Edits to a nanobody directed at a Bacteroidota AP2/ERF domain-containing protein

The surface covered by the binder, a 117-residue nanobody, comprised one face of a helix, a neighbouring strand and a loop of an AP2/ERF domain-containing protein from Bacteroidota. All structures and binding changes described here were computed, not observed.

Target sequence: MEKKGRPATKPPTLKEGFYLEVRSKGSSTGVKIRRDTKAEMEFAVRQYEKSKTVTYLGEVKAGRWVDGKNAGKKT

Starting nanobody: QVQLVESGGGLVQPGGSLRLSCAASRSISILSKVGWYRQAPGKERESVASHIVGRSPKYADSVKGRFTISRDNAKNTVYLQMNSLKPEDTAVYYCTTRSFFGSTDSWGQGTQVTVSS

Co-folded model of the target and the binder:
């Protein structure tokens, strides 16, 4: 009886878009925030930085970080 | 808009060292590029050091091996360590930054460095 094995799934790639890490002051953990456009990401940065520590992670295109802290890395 | 305030300039003898600081009003983690320029009397402003996130720092040939640019994200501060200073390093030094989201550079007011015996 032939057992049909599932192909190995590729590691998940991040959805294309702009990513920000937002961390409460004093916290060692943060959350990723995604926006569709650079303008929406800039707005998010200005809102979150009022009370949070923010780090711009970058834009993801075609499975790669094209700018930001992660520039040049694969997702 | 990021406000920048330089400090650490002063009078120093040839061969001495200074550390310039550039305090930023916002998190420096949003800055794609930080840099230092200088302008001596009668000369054009010139790039001294720059650092683009994800790349190696770059330096003017006249300062390579003597100057080091760095960032401290926790203190929201950019530094220029200047060693083996020479009289030709005498200038007003300016901190500059550009955010990932802006198209223009922000500049500080400058700090005077004078290297003289």
């Amino acid at each position: 009886m032939e057992k049909k094995g599932r192909p190995a799934t590729k590691p998940p790639t991040l959805k294309e878009g702009f990513y920000l890490e937002v961390r409460s002051k004093g916290s060692s953990t943060g959350v990723k925030i995604r926006r569709d456009t650079k303008a929406e990401m800039e707005f998010a940065v200005r809102q979150y930085e009022k009370s949070k520590t923010v780090t711009y992670l970058g834009e993801v295109k075609a499975g790669r970080w094209v700018d930001g802290k992660n520039a040049g890395k694969k997702t | 808009q990021v406000q920048l305030v330089e400090s650490g300039g002063g009078l120093v003898q040839p061969g001495g060292s200074l550390r310039l600081s550039c305090a930023a009003s916002r998190s420096i983690s949003i800055l794609s590029k930080v840099g230092w320029y200088r302008q001596a009397p009668g000369k054009e402003r010139e790039s001294v050091a720059s650092h683009i996130v994800g790349r190696s720092p770059k330096y003017a040939d006249s300062v390579k091996g003597r100057f080091t640019i760095s960032r401290d994200n926790a203190k929201n501060t950019v530094y220029l360590q200047m060693n083996s200073l020479k009289p030709e390093d005498t200038a007003v030094y300016y901190c500059t930054t550009r955010s990932f989201f802006g198209s223009t550079d922000s500049w500080g007011q400058g700090t005077q460095v004078t290297v003289s015996s």

Numbering is sequential along each chain rather than by an antibody scheme. Each variant was compared with the reference, the best design up to that point. Edited residues belong to the binder, and the partners they touched belong to the target.

The first edit, V53T, replaced a CDR2 valine that grazed Gly68 and Lys69 in the target loop. It was predicted to have a neutral influence on binding. Threonine, similar in shape but bearing a hydroxyl, kept the same faint contacts.

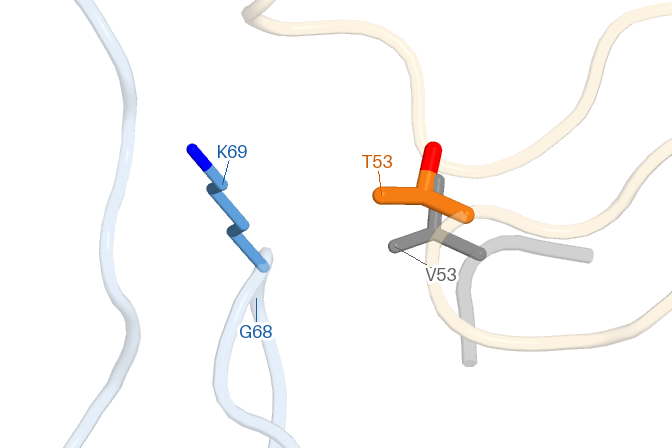
V53T near target Gly68 and Lys69, with the old side chain gray, the new one orange and target residues blue. Here and below, any dashes link polar atoms that lie close in one sampled model; the text counts only contacts that most of the models share.

F101M replaced a CDR3 ring that lay against target Lys38, Met41, Glu42, Val45 and Tyr56. When introduced, it impaired predicted binding. Methionine retained only Met41, Glu42 and Tyr56, although binder Ile30 now met Val45. A thin, flexible chain probably covered the helix face less well than a flat ring.

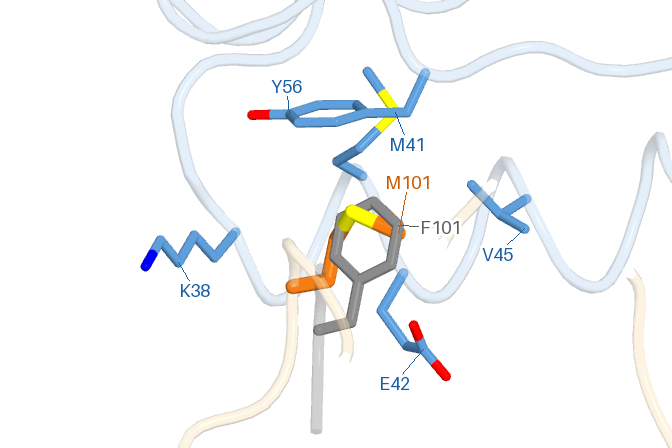
F101M with target Lys38, Met41, Glu42, Val45 and Tyr56.

S29I/F100L/F101W changed that ring and two other contact residues. In CDR1, Ser29 hydrogen-bonded to the backbone of target Val54 and rested on Thr55; Phe100 touched Tyr56 and Gly68 and bonded through its backbone to Lys38. The variant was modelled as probably a worse binder. No reliable pose emerged, so the cause was uncertain, though isoleucine lacks serine's hydrogen-bonding hydroxyl.

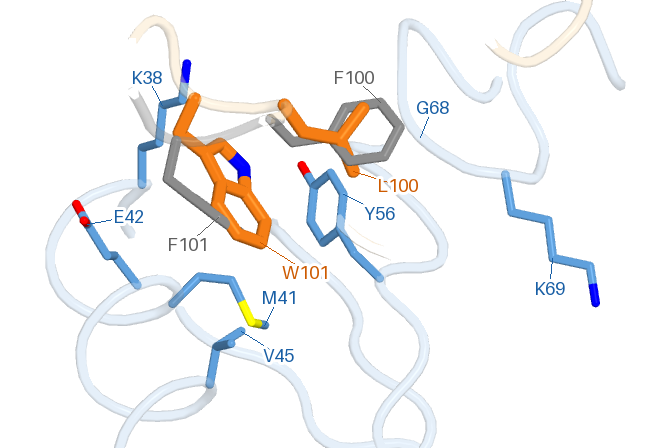
F101W and F100L, laid onto the reference pose, with target Lys38, Met41, Tyr56 and nearby residues.

In I30L/V53T/S99Y, CDR1 Ile30 had brushed target Val45, Val53 had grazed the loop, and CDR3 Ser99 had lacked a stable partner. Predicted affinity held. Leu30 packed against Val45, while Tyr99 only skimmed Glu42 and Val45 and Thr53 stayed peripheral, apparently adding little overall.

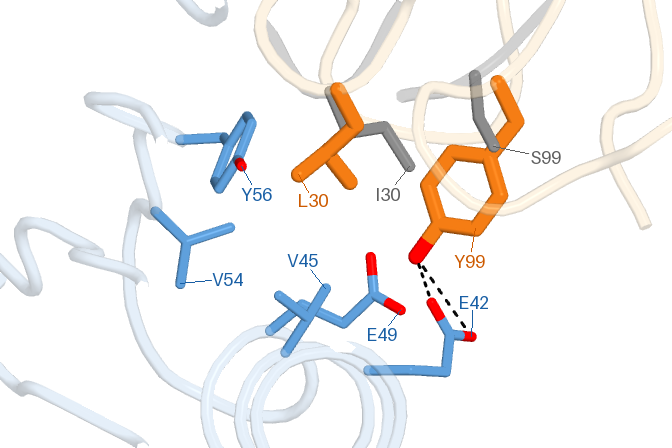
I30L and S99Y with target Glu42, Val45, Glu49, Val54 and Tyr56.

I30L/L31M/V53T paired the same edits at 30 and 53 with one at CDR1 Leu31, which made no lasting contact. This was a predicted improvement and became the reference. Leu30 reached target Val45 and Val54, a suitably nonpolar pair, and binder Phe100 gained Asp67. Met31 remained unengaged and Thr53 marginal. The preceding variant differed only at 31 and 99, so an indirect effect of Met31 or a cost of Tyr99 was possible.

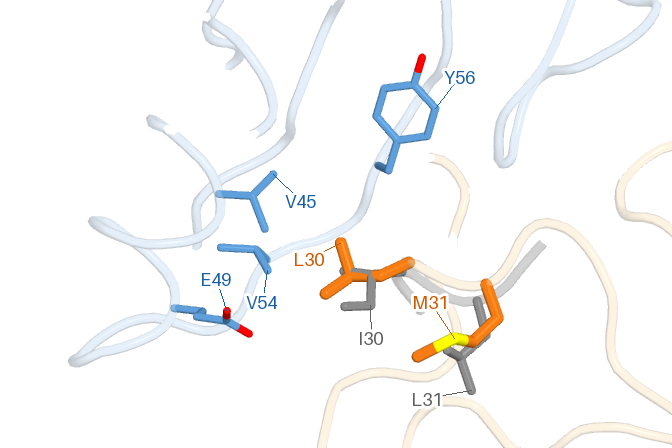
I30L and L31M with target Val45, Glu49, Val54 and Tyr56.

T104E altered a CDR3 threonine with no steady target partner. Its computed influence on binding was neutral. Glutamate also found none, probably leaving its charge in solvent.

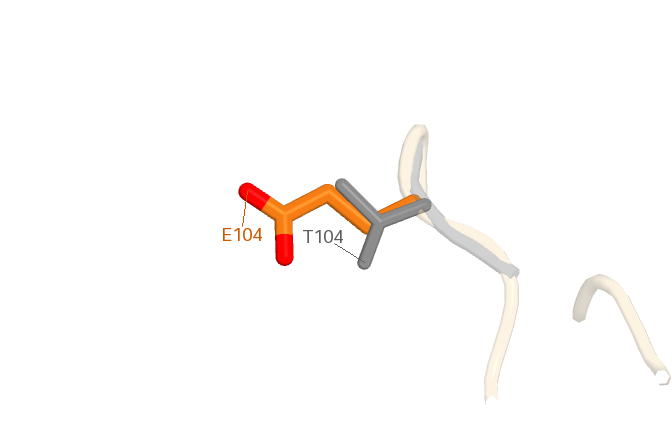
T104E, with no target residue close enough to draw.

S27Q/T53P/G54A changed CDR1 Ser27, then hydrogen-bonded to the target Val54 backbone, the loop-grazing Thr53, and the unengaged Gly54. The edits had essentially no effect on predicted binding. Gln27 bonded to the backbones of target Glu49, Lys52 and Val54 and packed on the target's Thr53. Pro53 left the loop, and Ala54 brushed Lys69. Binder Ser29 lost Thr55 and Phe100 lost Asp67, perhaps cancelling the gains.

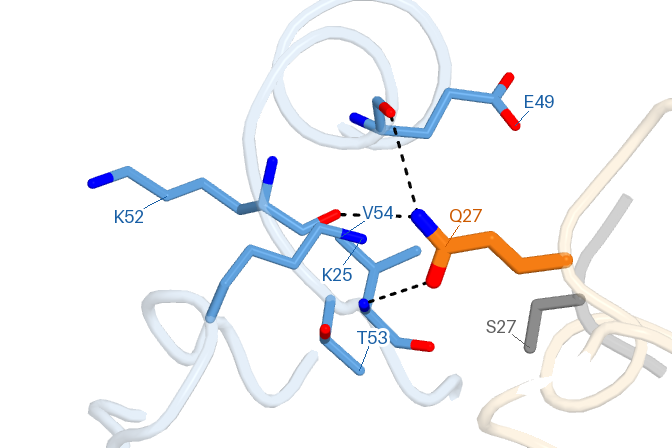
S27Q with target Lys25, Glu49, Lys52, Thr53 and Val54.

K33P/K58N/G102E edited one residue in each CDR, none in steady contact with the target. The model indicated a probably worse binder. The new residues were equally unengaged, and binder Thr53 settled against Lys69, so contacts did not explain the decline.

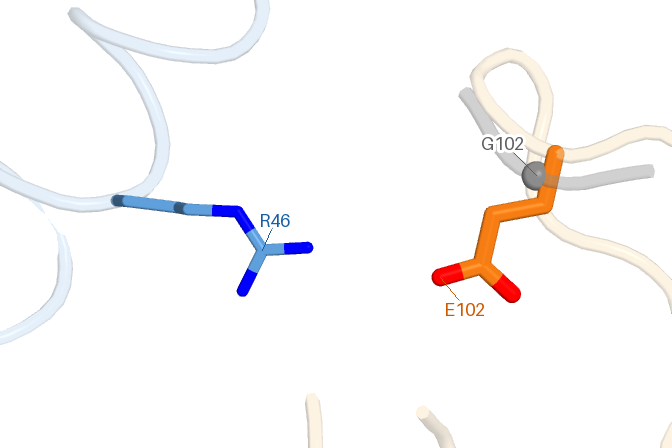
G102E with target Arg46.

R26Q/S29P/F100M replaced CDR1 Arg26, which formed a salt bridge with target Glu49 near the like-charged Arg46, along with Ser29 on the strand and Phe100 on Lys38, Tyr56, Asp67 and Gly68. Predicted affinity fell sharply. The variant could not be placed with confidence. It had given up a charge, a hydroxyl and a ring together, and any of these losses could have mattered.

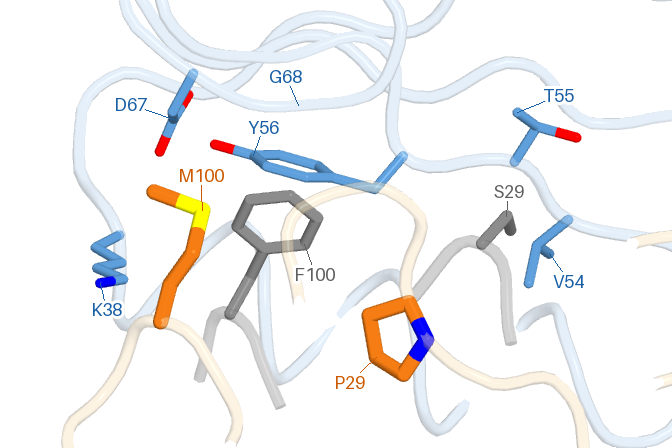
F100M and S29P, laid onto the reference pose, with target Lys38, Val54, Thr55, Tyr56, Asp67 and Gly68.

V34M changed a CDR1 valine that did not engage the target. It was a neutral change for computed binding. The longer methionine likewise reached no partner.

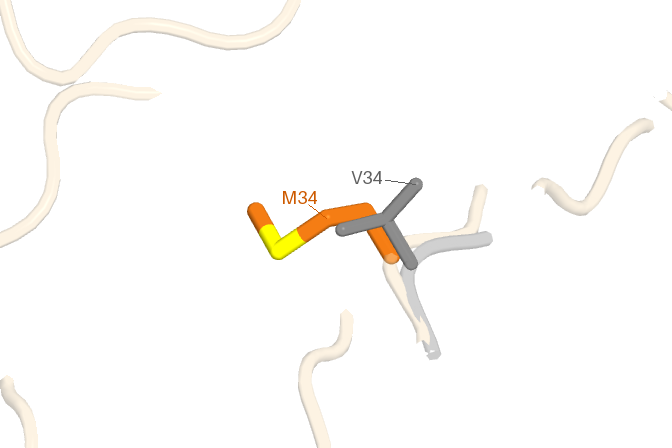
V34M, with no target residue within drawing range.

T53H/F100P/F101S replaced the threonine beside the target loop and both phenylalanines, which together covered the helix and Tyr56. The edits were predicted to disfavor binding strongly. No dependable pose was found. Stripping away both rings plausibly removed much of the nonpolar interface, although His53 may have contributed.

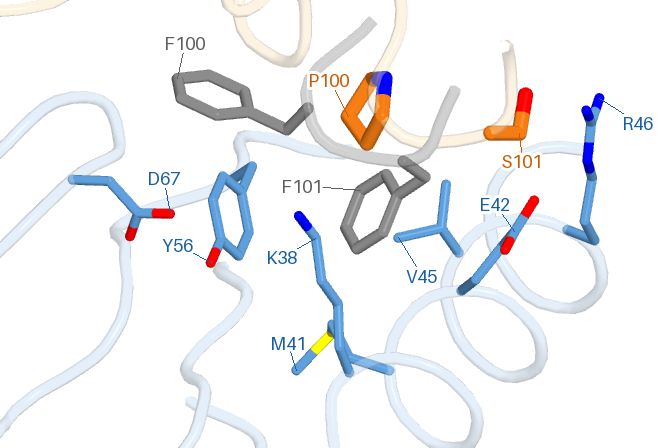
F101S and F100P, laid onto the reference pose, with target Met41, Val45, Tyr56 and neighbouring residues.

S32I/G102E/D105P changed one CDR1 and two CDR3 residues, all without stable target contacts. When introduced, the edits improved predicted binding, and this variant became the reference. Ile32 packed on target Tyr56, whereas Glu102 and Pro105 touched nothing consistently. Binder Ser29 gained a backbone-to-backbone hydrogen bond with Tyr56, Thr53 packed on Lys69, and Phe100 reached Met41 while releasing Lys38 and Asp67. Ser27 lost its bond to Val54. Nonpolar cover for the tyrosine and closer strand pairing offered a likely explanation, but no edit was isolated.

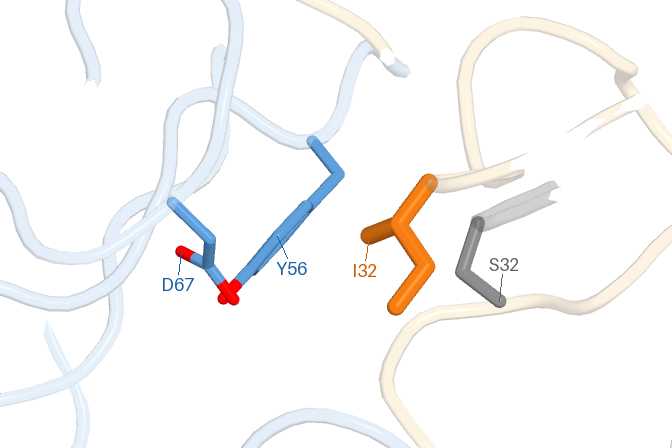
S32I with target Tyr56 and Asp67.

S29E/L30M/G54L replaced Ser29, now bonded to target Val54 and Tyr56, Leu30 on Val45 and Val54, and Gly54 at the edge of the target loop. The result was modelled as probably a much worse binder. Its pose was unresolved. A larger, charged residue may have fitted poorly against the strand, but the other edits could not be excluded.

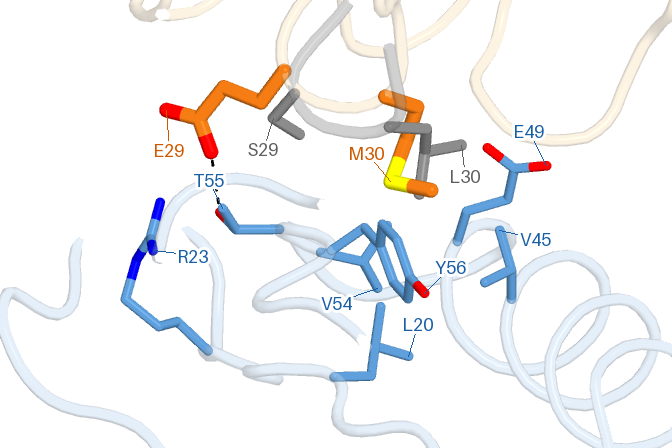
L30M and S29E with target Val45, Val54, Thr55, Tyr56 and nearby residues.

In T53N/G54H/F101Y, Thr53 had packed on target Gly68 and Lys69, Gly54 had skimmed them, and Phe101 had by then rested on Glu42 alone. Predicted affinity dropped steeply. The binder adopted a different pose, with Asn53 and His54 only brushing Glu49. Tyr101 touched Lys38, Met41 and Tyr56 and hydrogen-bonded to Glu42, which apparently did not compensate for CDR2 leaving the loop.

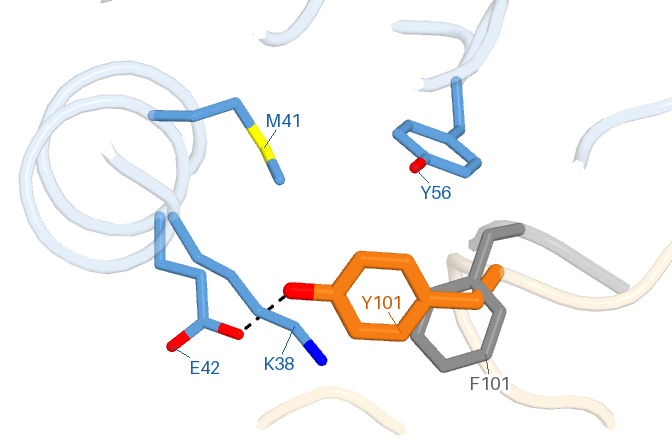
F101Y with target Lys38, Met41, Glu42 and Tyr56, the old binder laid onto the new pose.

I28V shortened a CDR1 isoleucine that had no lasting target contact. It was a predicted improvement and was carried forward in the reference. Valine made no such contact either, so the gain was unexplained; an effect on the shape of CDR1 was one possibility.

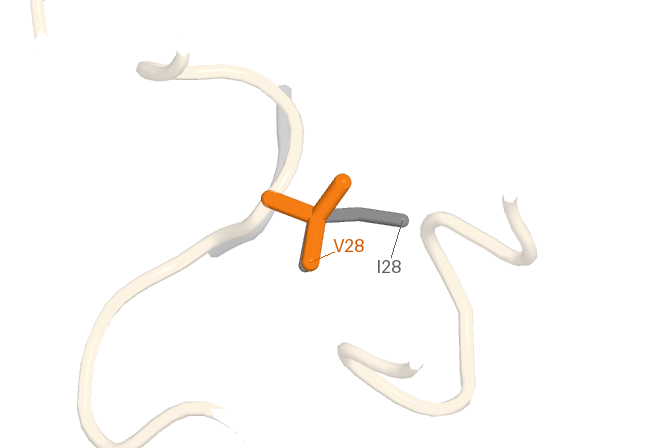
I28V, with no target residue near enough to show.

M31F/T53S/T104E changed the unengaged Met31 and Thr104, together with Thr53 on target Gly68 and Lys69. The combination strongly disfavored computed binding. Ser53 kept Gly68 but lost Lys69, and the other two stayed out of contact. T104E had been neutral in an earlier reference, which pointed tentatively to the missing methyl at 53 or the bulk at 31.

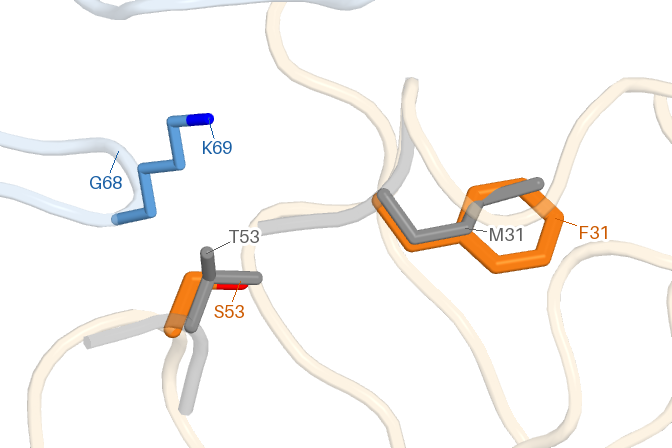
T53S and M31F with target Gly68 and Lys69.

I32Y/V34I/T53S replaced Ile32 on target Tyr56, the unengaged Val34, and Thr53 on the loop. When introduced, the edits greatly impaired predicted binding. The pose shifted, Tyr32 and Ile34 had no stable partners, and Ser53 barely reached Gly68. Binder Ser29 traded its Val54 bond and backbone pairing for another bond to the Tyr56 backbone. Ser27 regained Val54, and Phe100 exchanged Met41 for Lys38. Weaker packing at 32 and 53 was a plausible cause.

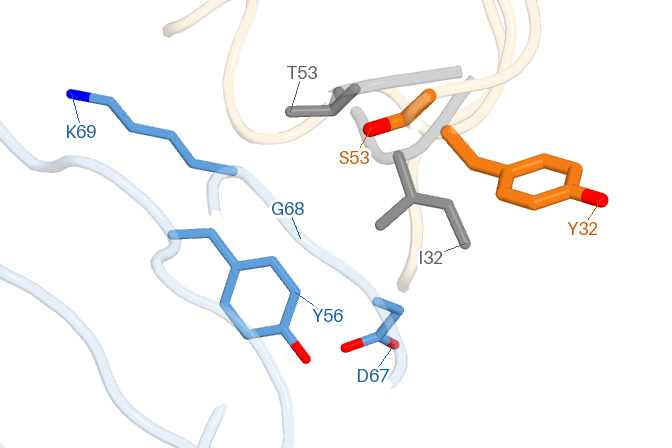
T53S and I32Y with target Tyr56, Asp67, Gly68 and Lys69.

I32S/T53Y/F100Y changed Ile32 on target Tyr56, Thr53 on Gly68 and Lys69, and Phe100 on Met41, Val45 and Tyr56. The prediction was for a probably much worse binder. The pose moved: Ser32 lost Tyr56, and binder Ser29 again swapped its backbone pairing for another Tyr56 bond. Tyr53 retained the loop, while Tyr100 left Met41 and Val45, packed on Tyr56, Asp67 and Gly68, and bonded to Lys38 and Gly68. Binder Ser27 and Phe101 regained Val54 and Lys38, respectively. The added hydrogen bonds seemingly did not offset the lost nonpolar packing.

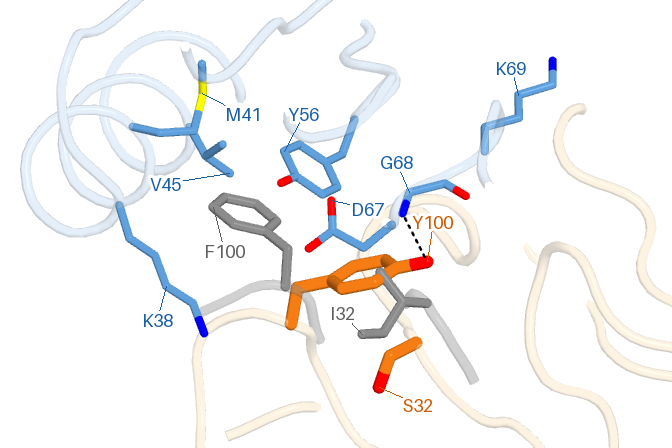
F100Y and I32S with target Met41, Val45, Tyr56, Gly68 and neighbouring residues.

The best design carried I28V/I30L/L31M/S32I/V53T/G102E/D105P. It was predicted to bind far better than the starting nanobody, with a confidently modelled interface.

Final nanobody: QVQLVESGGGLVQPGGSLRLSCAASRSVSLMIKVGWYRQAPGKERESVASHITGRSPKYADSVKGRFTISRDNAKNTVYLQMNSLKPEDTAVYYCTTRSFFESTPSWGQGTQVTVSS

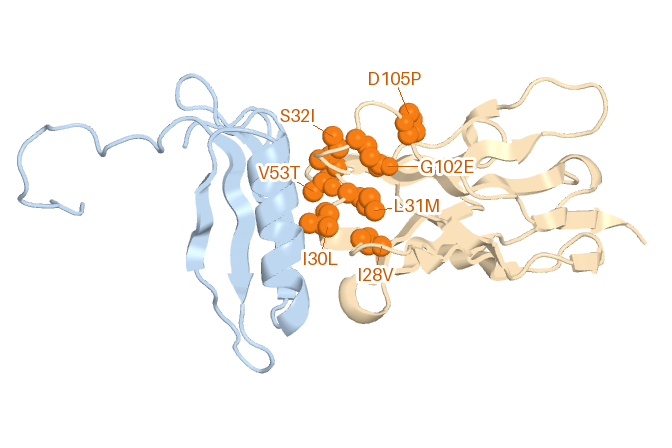
The final complex, with the target pale blue, the binder pale orange and side chains differing from the start as orange spheres.

The predictions favored nonpolar cover for target Met41, Val45 and Tyr56, supplied by aliphatic Leu30 and Ile32 and aromatic Phe100. Beside these, they favored a small serine at binder position 29, bonded to the backbones of target Val54 and Tyr56, and a phenylalanine at 101 against Glu42. The binder's positive Arg26 paired with Glu49, and its compact Thr53 sat on Gly68 and Lys69. Valine was preferred to isoleucine at 28 despite lacking a partner.

Changes to avoid included methionine at 101 and combinations that replaced Ser29, Ile32 or either phenylalanine, or put serine at 53, although most of this evidence came from grouped edits. Extra hydrogen bonds alone were a poor guide: the predictions favored designs that kept both the strand pairing and the packing around target Tyr56.